A loop threonine sits at the heart of this binding site on UPF0235 protein CCALI_00788, from Chthonomonas, with charged and hydrophobic strand residues nearby. A 94-residue minibinder meets this surface with its second and third helices.

Target sequence: MPTGKASKGYTILKIRLTPRSDRNAIERYEEGKLYARVTASPVKGEANRALLLLLAEALEVPKSHMELIAGTTAREKVVRIEGIEAAELYEKLQRCLKSETD

Starting binder sequence: SKQLLSSFPTLGYIDYRLQKALKKGDKKALIKVYDDFQDLNKEYNEYRESQPEVSEAMKEFEKLRDEFEKYKFDQILDLLIEHAEEKKKKKLKQ

Structure prediction before any mutation:
């Protein structure tokens, strides 16, 4: 489950990102961590920007509501998403991942 | 190549500092170690992008770095999240 503090309107999402990949995709969600891949390079923030765009599109959440708060240069990243509760984010993740397998 | 050769010892020293900070519960040291790891990653990523090929030494470093990140920093990620939230609250009050 994505985790959020008992605060209004945001949720924390932990991500393992594979950059320089052959595709942009959300792969799976396991043990509280989202696995994703992007084609972008890991330098100059390119992969980070691609990740936030991928998440915004797949989860149907405005990119402006997302902030990378940890892992700027690393593959293990943490994104804060405003305007969504943890349960709602989990439902969006499950729908997104179910579509990939169907 | 000198940047790659310095990356292996630096990762080892980061690991040493991480274990020491964890044992003491030293939150400031943990944050500093994480920042230094981010600097190492930045320098290596730029080096990697400047090279036409991935050498065996580069593959070895990447494996060690990825394993280090996966198994060592997961235990401080919650601290990093708390730190980021605290800084945001301070900015809003100013």
């Amino acid at each position: 489950m994505p985790t959020g503090k008992a605060s209004k309107g945001y949720t924390i999402l932990k991500i393992r990102l594979t950059p320089r990949s052959d595709r942009n995709a959300i792969e799976r969600y396991e043990e509280g961590k989202l696995y994703a891949r992007v084609t972008a390079s890991p330098v100059k923030g390119e992969a980070n920007r691609a990740l936030l765009l991928l998440l915004a599109e797949a989860l149907e959440v405005p990119k402006s509501h997302m902030e990378l708060i940890a892992g700027t240069t690393a593959r293990e990243k943490v994104v804060r998403i405003e305007g969504i509760e943890a349960a709602e984010l989990y439902e969006k993740l499950q729908r997104c991942l179910k579509s990939e397998t169907d | 190549s000198k940047q790659l050769l310095s990356s292996f010892p630096t990762l080892g020293y980061i690991d040493y500092r991480l274990q020491k900070a964890l044992k003491k519960g030293d939150k400031k040291a943990l944050i500093k170690v994480y920042d230094d790891f981010q600097d190492l990653n930045k320098e290596y990523n730029e080096y990697r992008e400047s090279q036409p090929e991935v050498s065996e030494a580069m593959k070895e470093f990447e494996k060690l770095r990825d394993e280090f990140e996966k198994y060592k920093f997961d235990q401080i990620l919650d601290l990093l999240i708390e730190h980021a939230e605290e800084k945001k609250k301070k900015k809003l009050k100013q």

All structures here are predicted, and all shifts in binding are computed from them, not measured. Each mutant is compared with its parent, the best design so far, which stays in place unless a change is carried forward.

## Asparagine at 37

The binder's Phe37, on helix 2, only grazes target Ala74. What happens with asparagine in place of Phe37? The modelled interface deteriorates sharply, and the mutant has no reliable pose. So slight a contact does not explain this; the ring may instead support the binder's own fold.

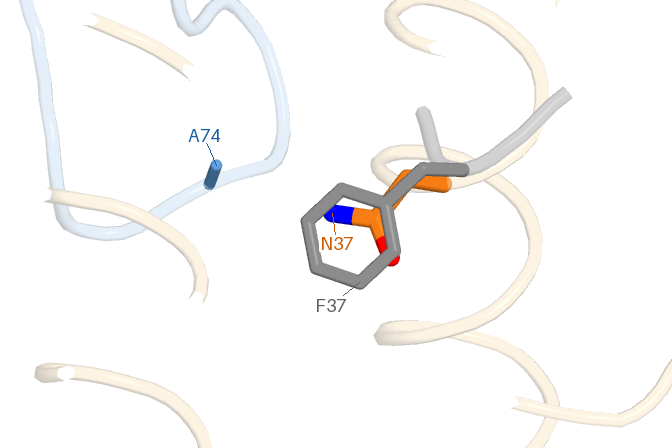
Asparagine (orange) in place of Phe37 (gray), overlaid on the parent's pose, with target Ala74 in blue. Throughout, dashed lines are the polar contacts of just the one model drawn; a bond that most other predictions lack is treated as absent in the text.

## Lysine at 69

On helix 3, binder Glu69 rests against target Ala74, Arg75 and Glu76, hydrogen bonding to the backbone of Arg75 and Glu76. How does lysine in place of Glu69 fare? It is predicted to be strongly deleterious. No dependable pose emerges, probably because lysine's positive tip cannot accept hydrogen bonds from backbone NH groups.

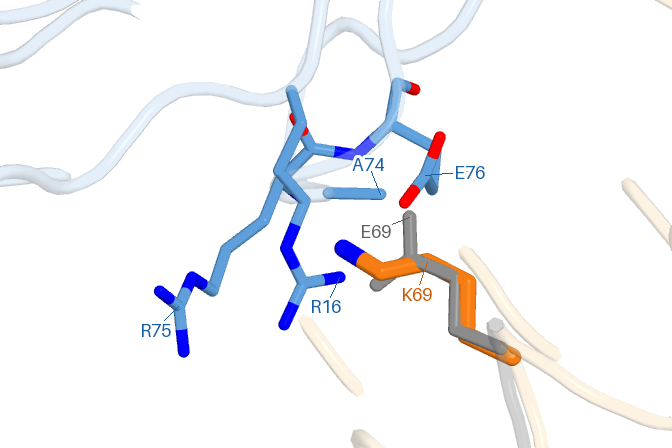
Lysine in place of Glu69, overlaid on the parent's pose, with target Ala74, Arg75 and Glu76.

## Glutamine at 49

Binder Glu49 touches target Val43 and forms a salt bridge with Arg20. What does glutamine in place of Glu49 do? The modelled interface deteriorates, and the binder's placement becomes uncertain. Glutamine keeps the shape but drops the charge, which suggests that the attraction to Arg20 matters.

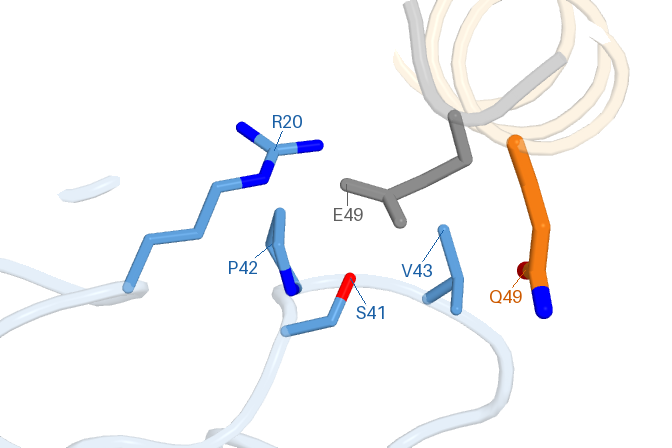
Glutamine in place of Glu49, near target Arg20 and Val43.

## Valine at 88

Binder Lys88 forms salt bridges with target Glu67 and Glu82, close to the like charge of Arg80. Does valine in place of Lys88 help or hurt? The predicted effect is severely deleterious, with no clear pose. A short, branched side chain cannot reach those charges and suits a helix poorly; either could contribute.

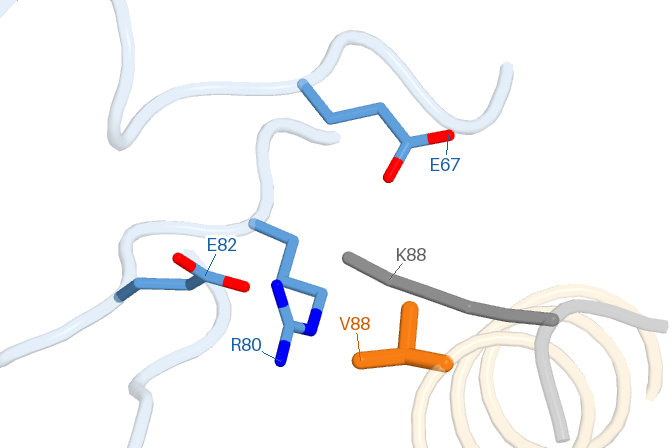
Valine in place of Lys88, with target Glu67, Arg80 and Glu82.

## Aspartate at 69

Binder Glu69 holds the target backbone at Arg75 and Glu76. What follows from the shorter aspartate in place of Glu69? The change is predicted to be neutral and is not kept. The backbone hydrogen bonds survive while packing thins here and elsewhere, so the acidic group seems to be the important part.

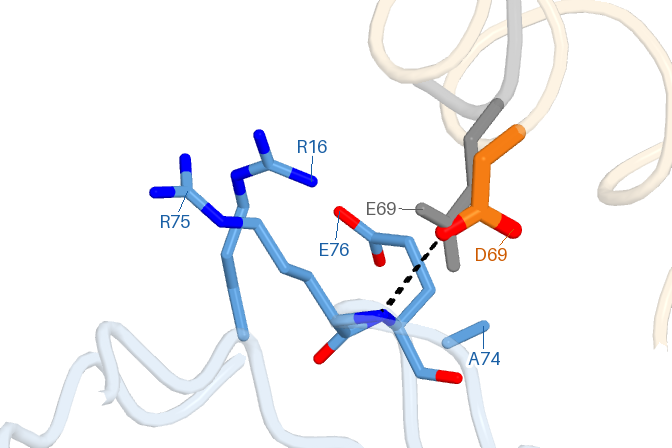
Aspartate in place of Glu69, beside target Ala74, Arg75 and Glu76.

## Leucine at 78

Binder Asp78 has no lasting contact with the target. Does leucine in place of Asp78 make a difference? The modelled interface deteriorates greatly, and the binder cannot be placed with confidence. The contacts offer no explanation, though an effect on the binder's own structure is possible.

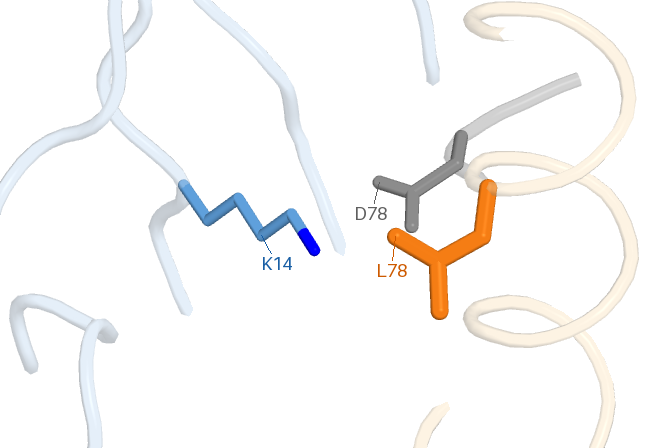
Leucine in place of Asp78, overlaid on the parent's pose, with target Lys14.

## Arginine at 88

Binder Lys88 pairs with target Glu67 and Glu82, next to Arg80. What about arginine in place of Lys88? The modelled interface improves greatly, and this mutant becomes the parent. Arg88 keeps the bridge to Glu67, loses the one to Glu82 and lies against Arg80, while binder Leu77 leaves target Val78. The flat ends of arginines can stack despite their like charges, which may explain the gain.

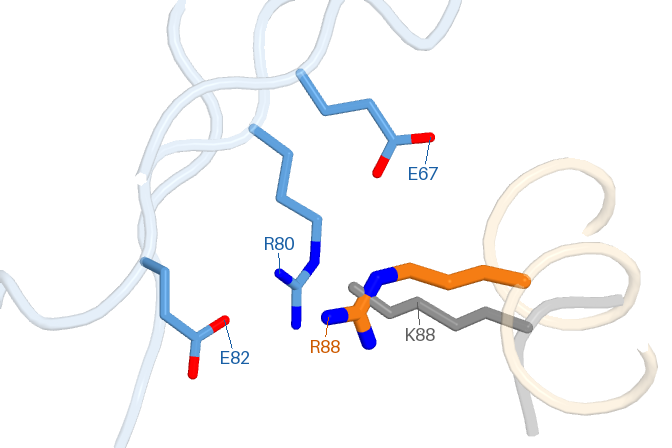
Arginine in place of Lys88, with target Glu67, Arg80 and Glu82.

## Aspartate at 69, alongside Arg88

In this parent, binder Glu69 touches only target Glu76, bonding to its backbone. How does aspartate in place of Glu69 fare here? It is predicted to be beneficial and is carried forward. Asp69 bonds to the backbone of both Arg75 and Glu76. Binder Leu77 regains target Val78, although binder Asp66 loses a salt bridge to target Arg16. The Arg75 bond may be what counts: the starting design already has it, but this parent does not.

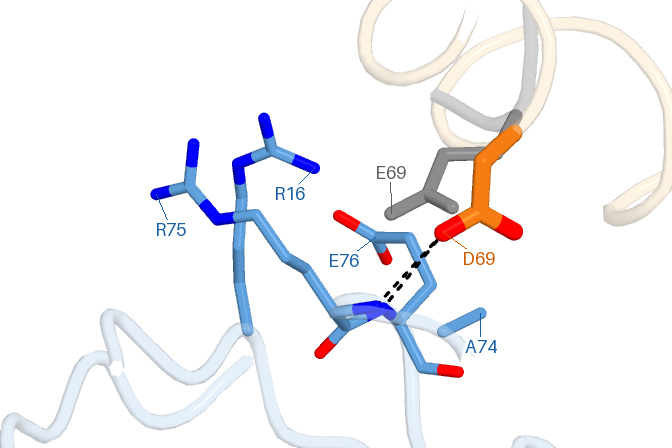
Aspartate in place of Glu69, with target Arg16, Arg75 and Glu76.

## Proline at 81

Binder Ile81 nestles against target Ile12, Ile69 and Val78, a hydrophobic patch on the strands. What is the effect of proline in place of Ile81? The modelled interface deteriorates badly, leaving no trustworthy pose. Proline lacks the backbone NH a helix relies on, so it probably distorts helix 3 as well as covering less of the patch.

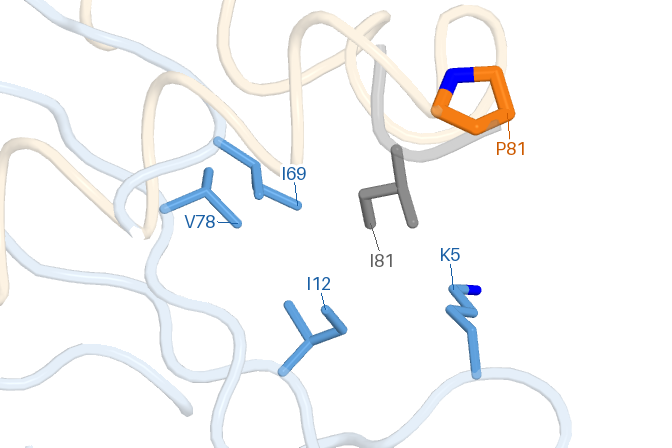
Proline in place of Ile81, overlaid on the parent's pose, with target Ile12, Ile69 and Val78.

## Aspartate at 34

Binder Tyr34 hydrogen bonds to the backbone of target Gly71. Where does aspartate in place of Tyr34 lead? The modelled interface improves, giving a new parent. Asp34 makes no persistent target contact, but binder Phe73 now meets target Lys14, Glu76 and Lys77. Meanwhile binder Leu77 and Ile81 lose touch with target Val78 and Ile69, respectively. Removing the bulky ring may let the binder settle at a slightly different angle.

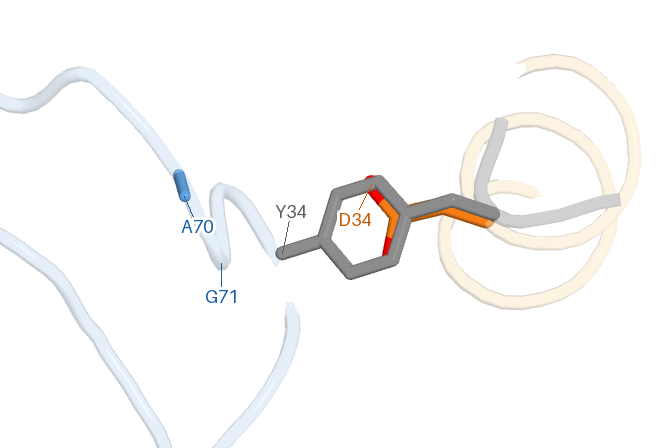
Aspartate in place of Tyr34, with target Ala70 and Gly71.

## Asparagine at 93

Lys93, near the binder's C terminus, has no regular partner on the target. Does asparagine in place of Lys93 matter? The modelled interface is essentially unchanged, and the parent stays. Asn93 finds no partner either, consistent with a position outside the interface.

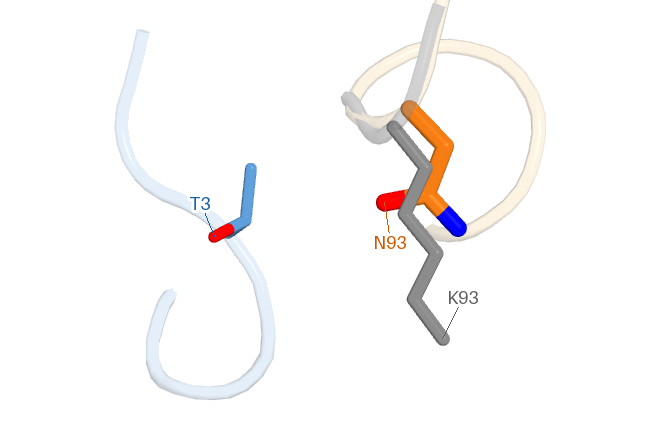
Asparagine in place of Lys93, with target Thr3.

## Tyrosine at 38

Binder Gln38 lies on target Gly71 and hydrogen bonds to the backbone of Thr72, Thr73 and Ala74. It also bonds to the Thr73 side chain, and its own backbone bonds to that residue. How does the loop receive tyrosine in place of Gln38? The change is predicted to be highly deleterious. Tyr38 touches Thr72 and Thr73 but hydrogen bonds only through its backbone, and binder Phe73 loses target Lys14. The rigid ring is probably too bulky for this spot.

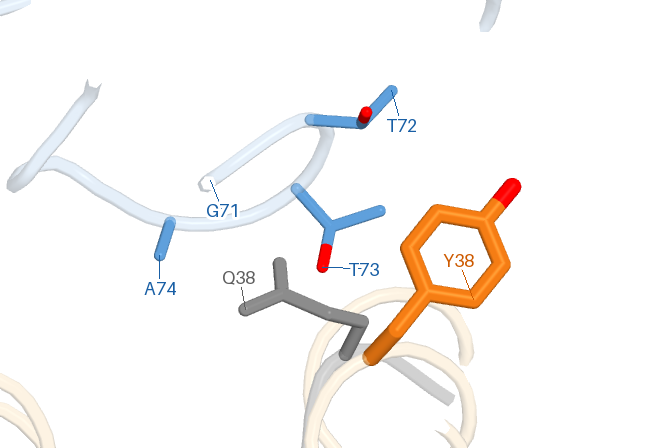
Tyrosine in place of Gln38, along target Gly71 to Ala74.

## Phenylalanine at 80

Binder Leu80 leans on target Ala70. What comes of phenylalanine in place of Leu80? The modelled interface deteriorates. Phe80 still touches only Ala70, so the contacts leave the cause open; the larger ring may simply fit less comfortably.

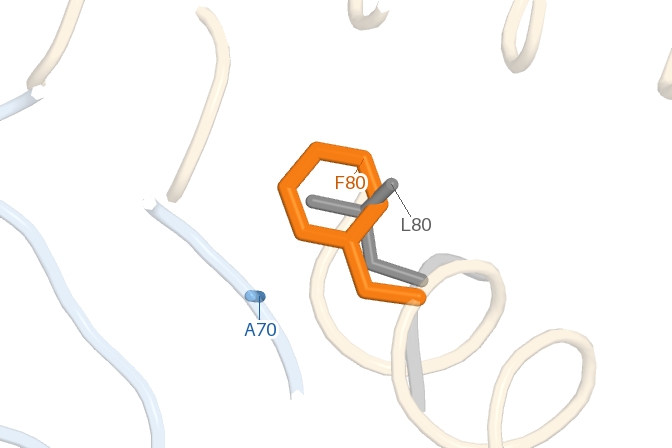
Phenylalanine in place of Leu80, beside target Ala70.

## Isoleucine at 84

Binder Ala84 sits against target Ile69. How does the larger isoleucine in place of Ala84 compare? It is predicted to be deleterious. Ile84 keeps that contact, but binder Leu80 parts from target Ala70, as though the added bulk props the helix away from the strand.

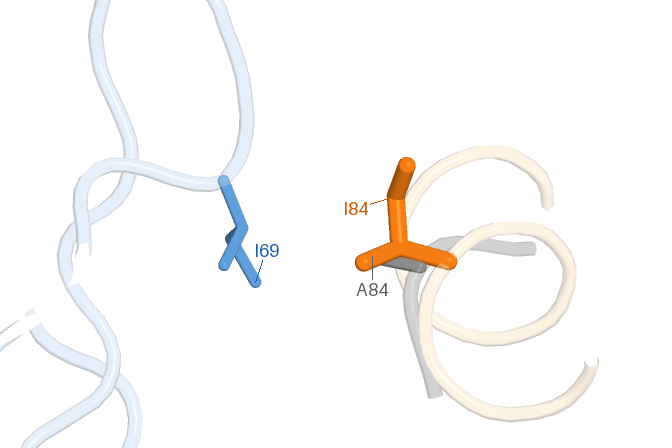
Isoleucine in place of Ala84, beside target Ile69.

## Lysine at 85

Binder Glu85 forms a salt bridge with target Arg80. What happens with lysine in place of Glu85? The modelled interface deteriorates steeply, and no convincing pose remains. Reversing the charge likely turns attraction into repulsion, where binder Arg88 already brings positive charge close to Arg80.

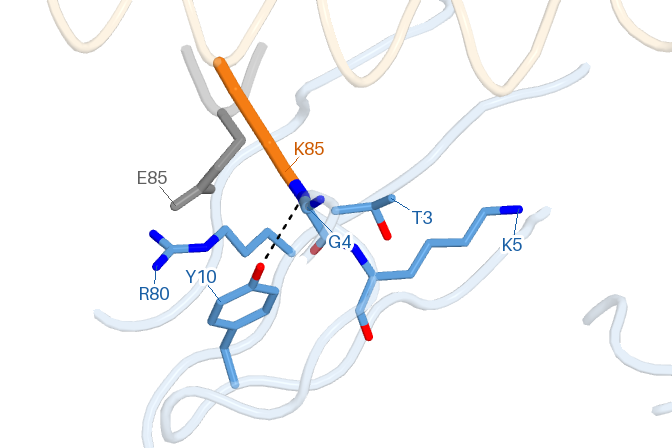
Lysine in place of Glu85, with target Lys5, Tyr10 and Arg80.

## Asparagine at 37, in the current parent

Binder Phe37 still just brushes target Ala74, but the binder now carries Asp34 a helical turn away. How does asparagine in place of Phe37 do in this setting? Again it is predicted to be strongly deleterious. Asn37 holds no stable target contact, binder Lys42 leaves target Thr73, and binder Asp66 trades target Arg75 for Arg16, nearing the like charge of Glu76. These scattered shifts suggest that the ring helps position the helices.

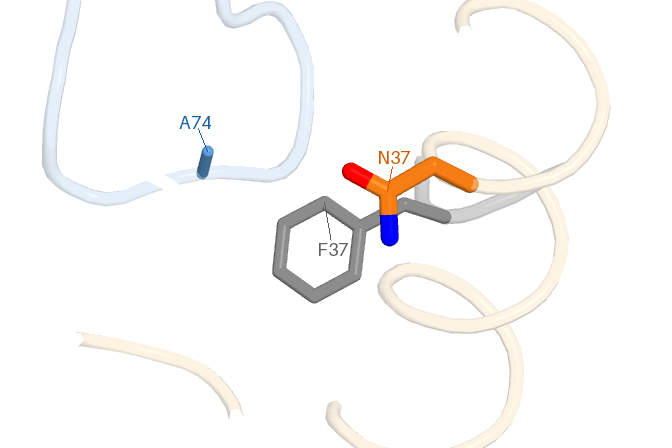
Asparagine in place of Phe37, with target Ala74.

## Leucine at 38

The side chain of binder Gln38 hydrogen bonds along target Thr72 to Ala74. What does nonpolar leucine in place of Gln38 do? The predicted effect is neutral, so glutamine stays. Leu38 retains the Gly71 contact and the bond from its own backbone to Thr73, though binder Asn41 stops packing against that threonine. Glutamine's side-chain bonds may do little more than repay the cost of shedding water.

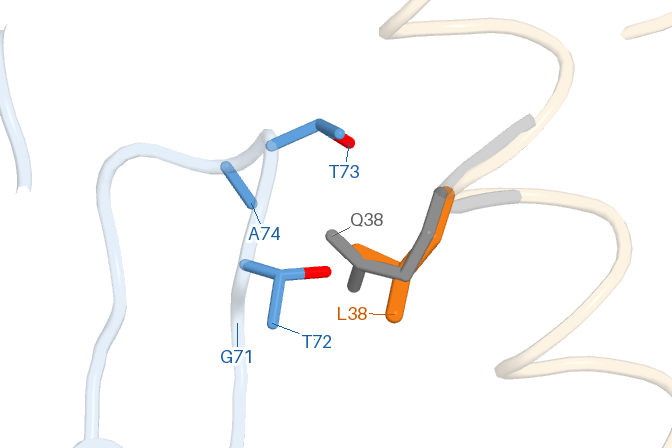
Leucine in place of Gln38, along target Gly71 to Ala74.

## Methionine at 38

Binder Gln38 spans the target loop from Gly71 to Ala74. What about methionine in place of Gln38? The modelled interface holds about level, and the change is not kept. Met38 lies along that whole stretch, its backbone still bonded to Thr73. A flexible side chain can apparently replace polar contacts with packing where tyrosine's ring cannot.

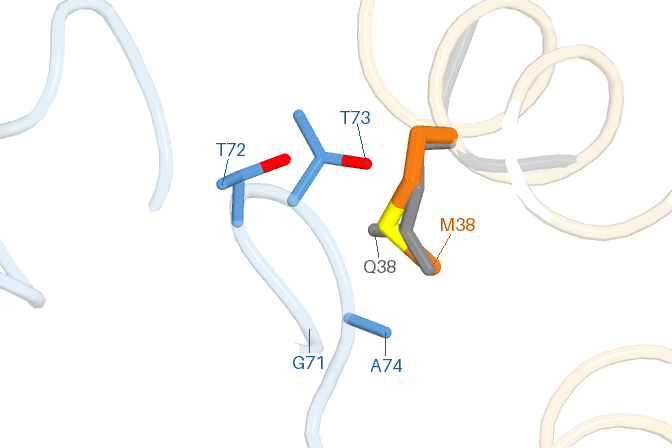
Methionine in place of Gln38, along target Gly71 to Ala74.

## Tyrosine at 69

Binder Asp69 touches target Glu76 and bonds to the backbone there and at Arg75. How does tyrosine in place of Asp69 fare? The modelled interface deteriorates heavily. Tyr69 rests on Ala74 and Glu76 and bonds to the Gly71 backbone instead. Binder Ile81 regains target Ile69, while binder Phe73 loses target Lys77. The new contacts seem a poor substitute for an acid holding the backbone.

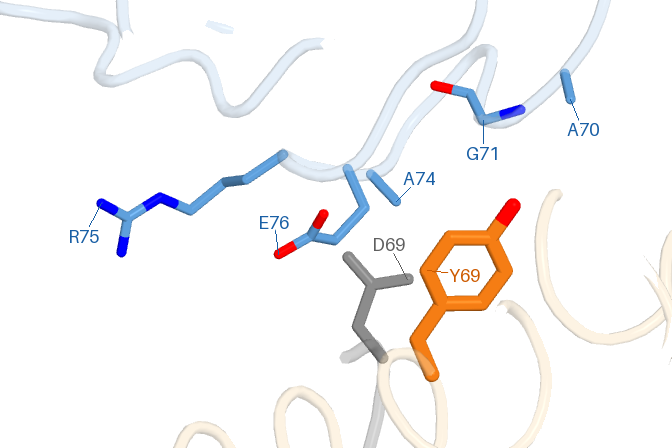
Tyrosine in place of Asp69, with target Gly71, Ala74, Arg75 and Glu76.

## What the predictions favor

The best design carries aspartate in place of Tyr34, aspartate in place of Glu69 and arginine in place of Lys88. Its interface is modelled with confidence and is predicted to be far better than that of the starting design.

Best binder sequence: SKQLLSSFPTLGYIDYRLQKALKKGDKKALIKVDDDFQDLNKEYNEYRESQPEVSEAMKEFEKLRDEFDKYKFDQILDLLIEHAEEKRKKKLKQ

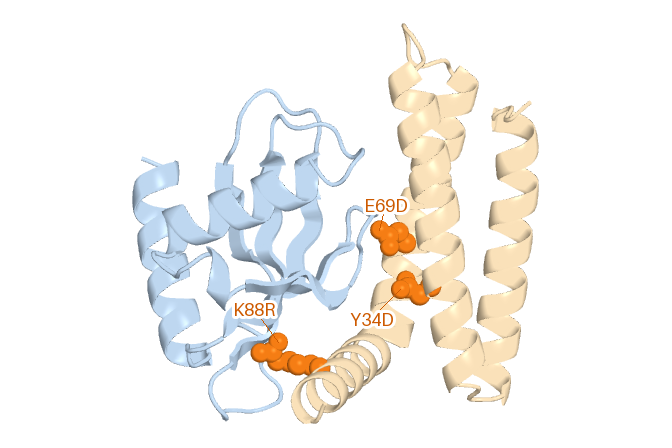
The whole complex, with the target pale blue, the binder pale orange and the side chains that differ from the start as orange spheres.

On helix 2, the predictions favor a close fit around target Thr73, supplied by binder Gln38, Asn41, Lys42 and Asn45. Position 38 accepts glutamine, leucine or methionine, but not tyrosine. Phe37 is worth keeping despite its slight contact, and aspartate is preferred to tyrosine at 34.

Acids appear to anchor the modelled interface: binder Glu49 pairs with target Arg20, binder Glu85 with target Arg80, and binder Asp69 with the target backbone at Arg75 and Glu76. Aspartate outdoes glutamate at 69 only in the parent carrying Arg88. At 88 itself arginine is favored, and in the best design it still lies against target Arg80, though without the bridge to Glu67.

Along helix 3, binder Phe73, Leu77, Leu80, Ile81 and Ala84 form a hydrophobic face over the target's strands, and the larger side chains tried at 80 and 84 are predicted to be deleterious. The predictions also argue against removing or reversing the anchoring charges, and against proline at 81, valine at 88 and leucine at 78, a position that matters even without a lasting target contact.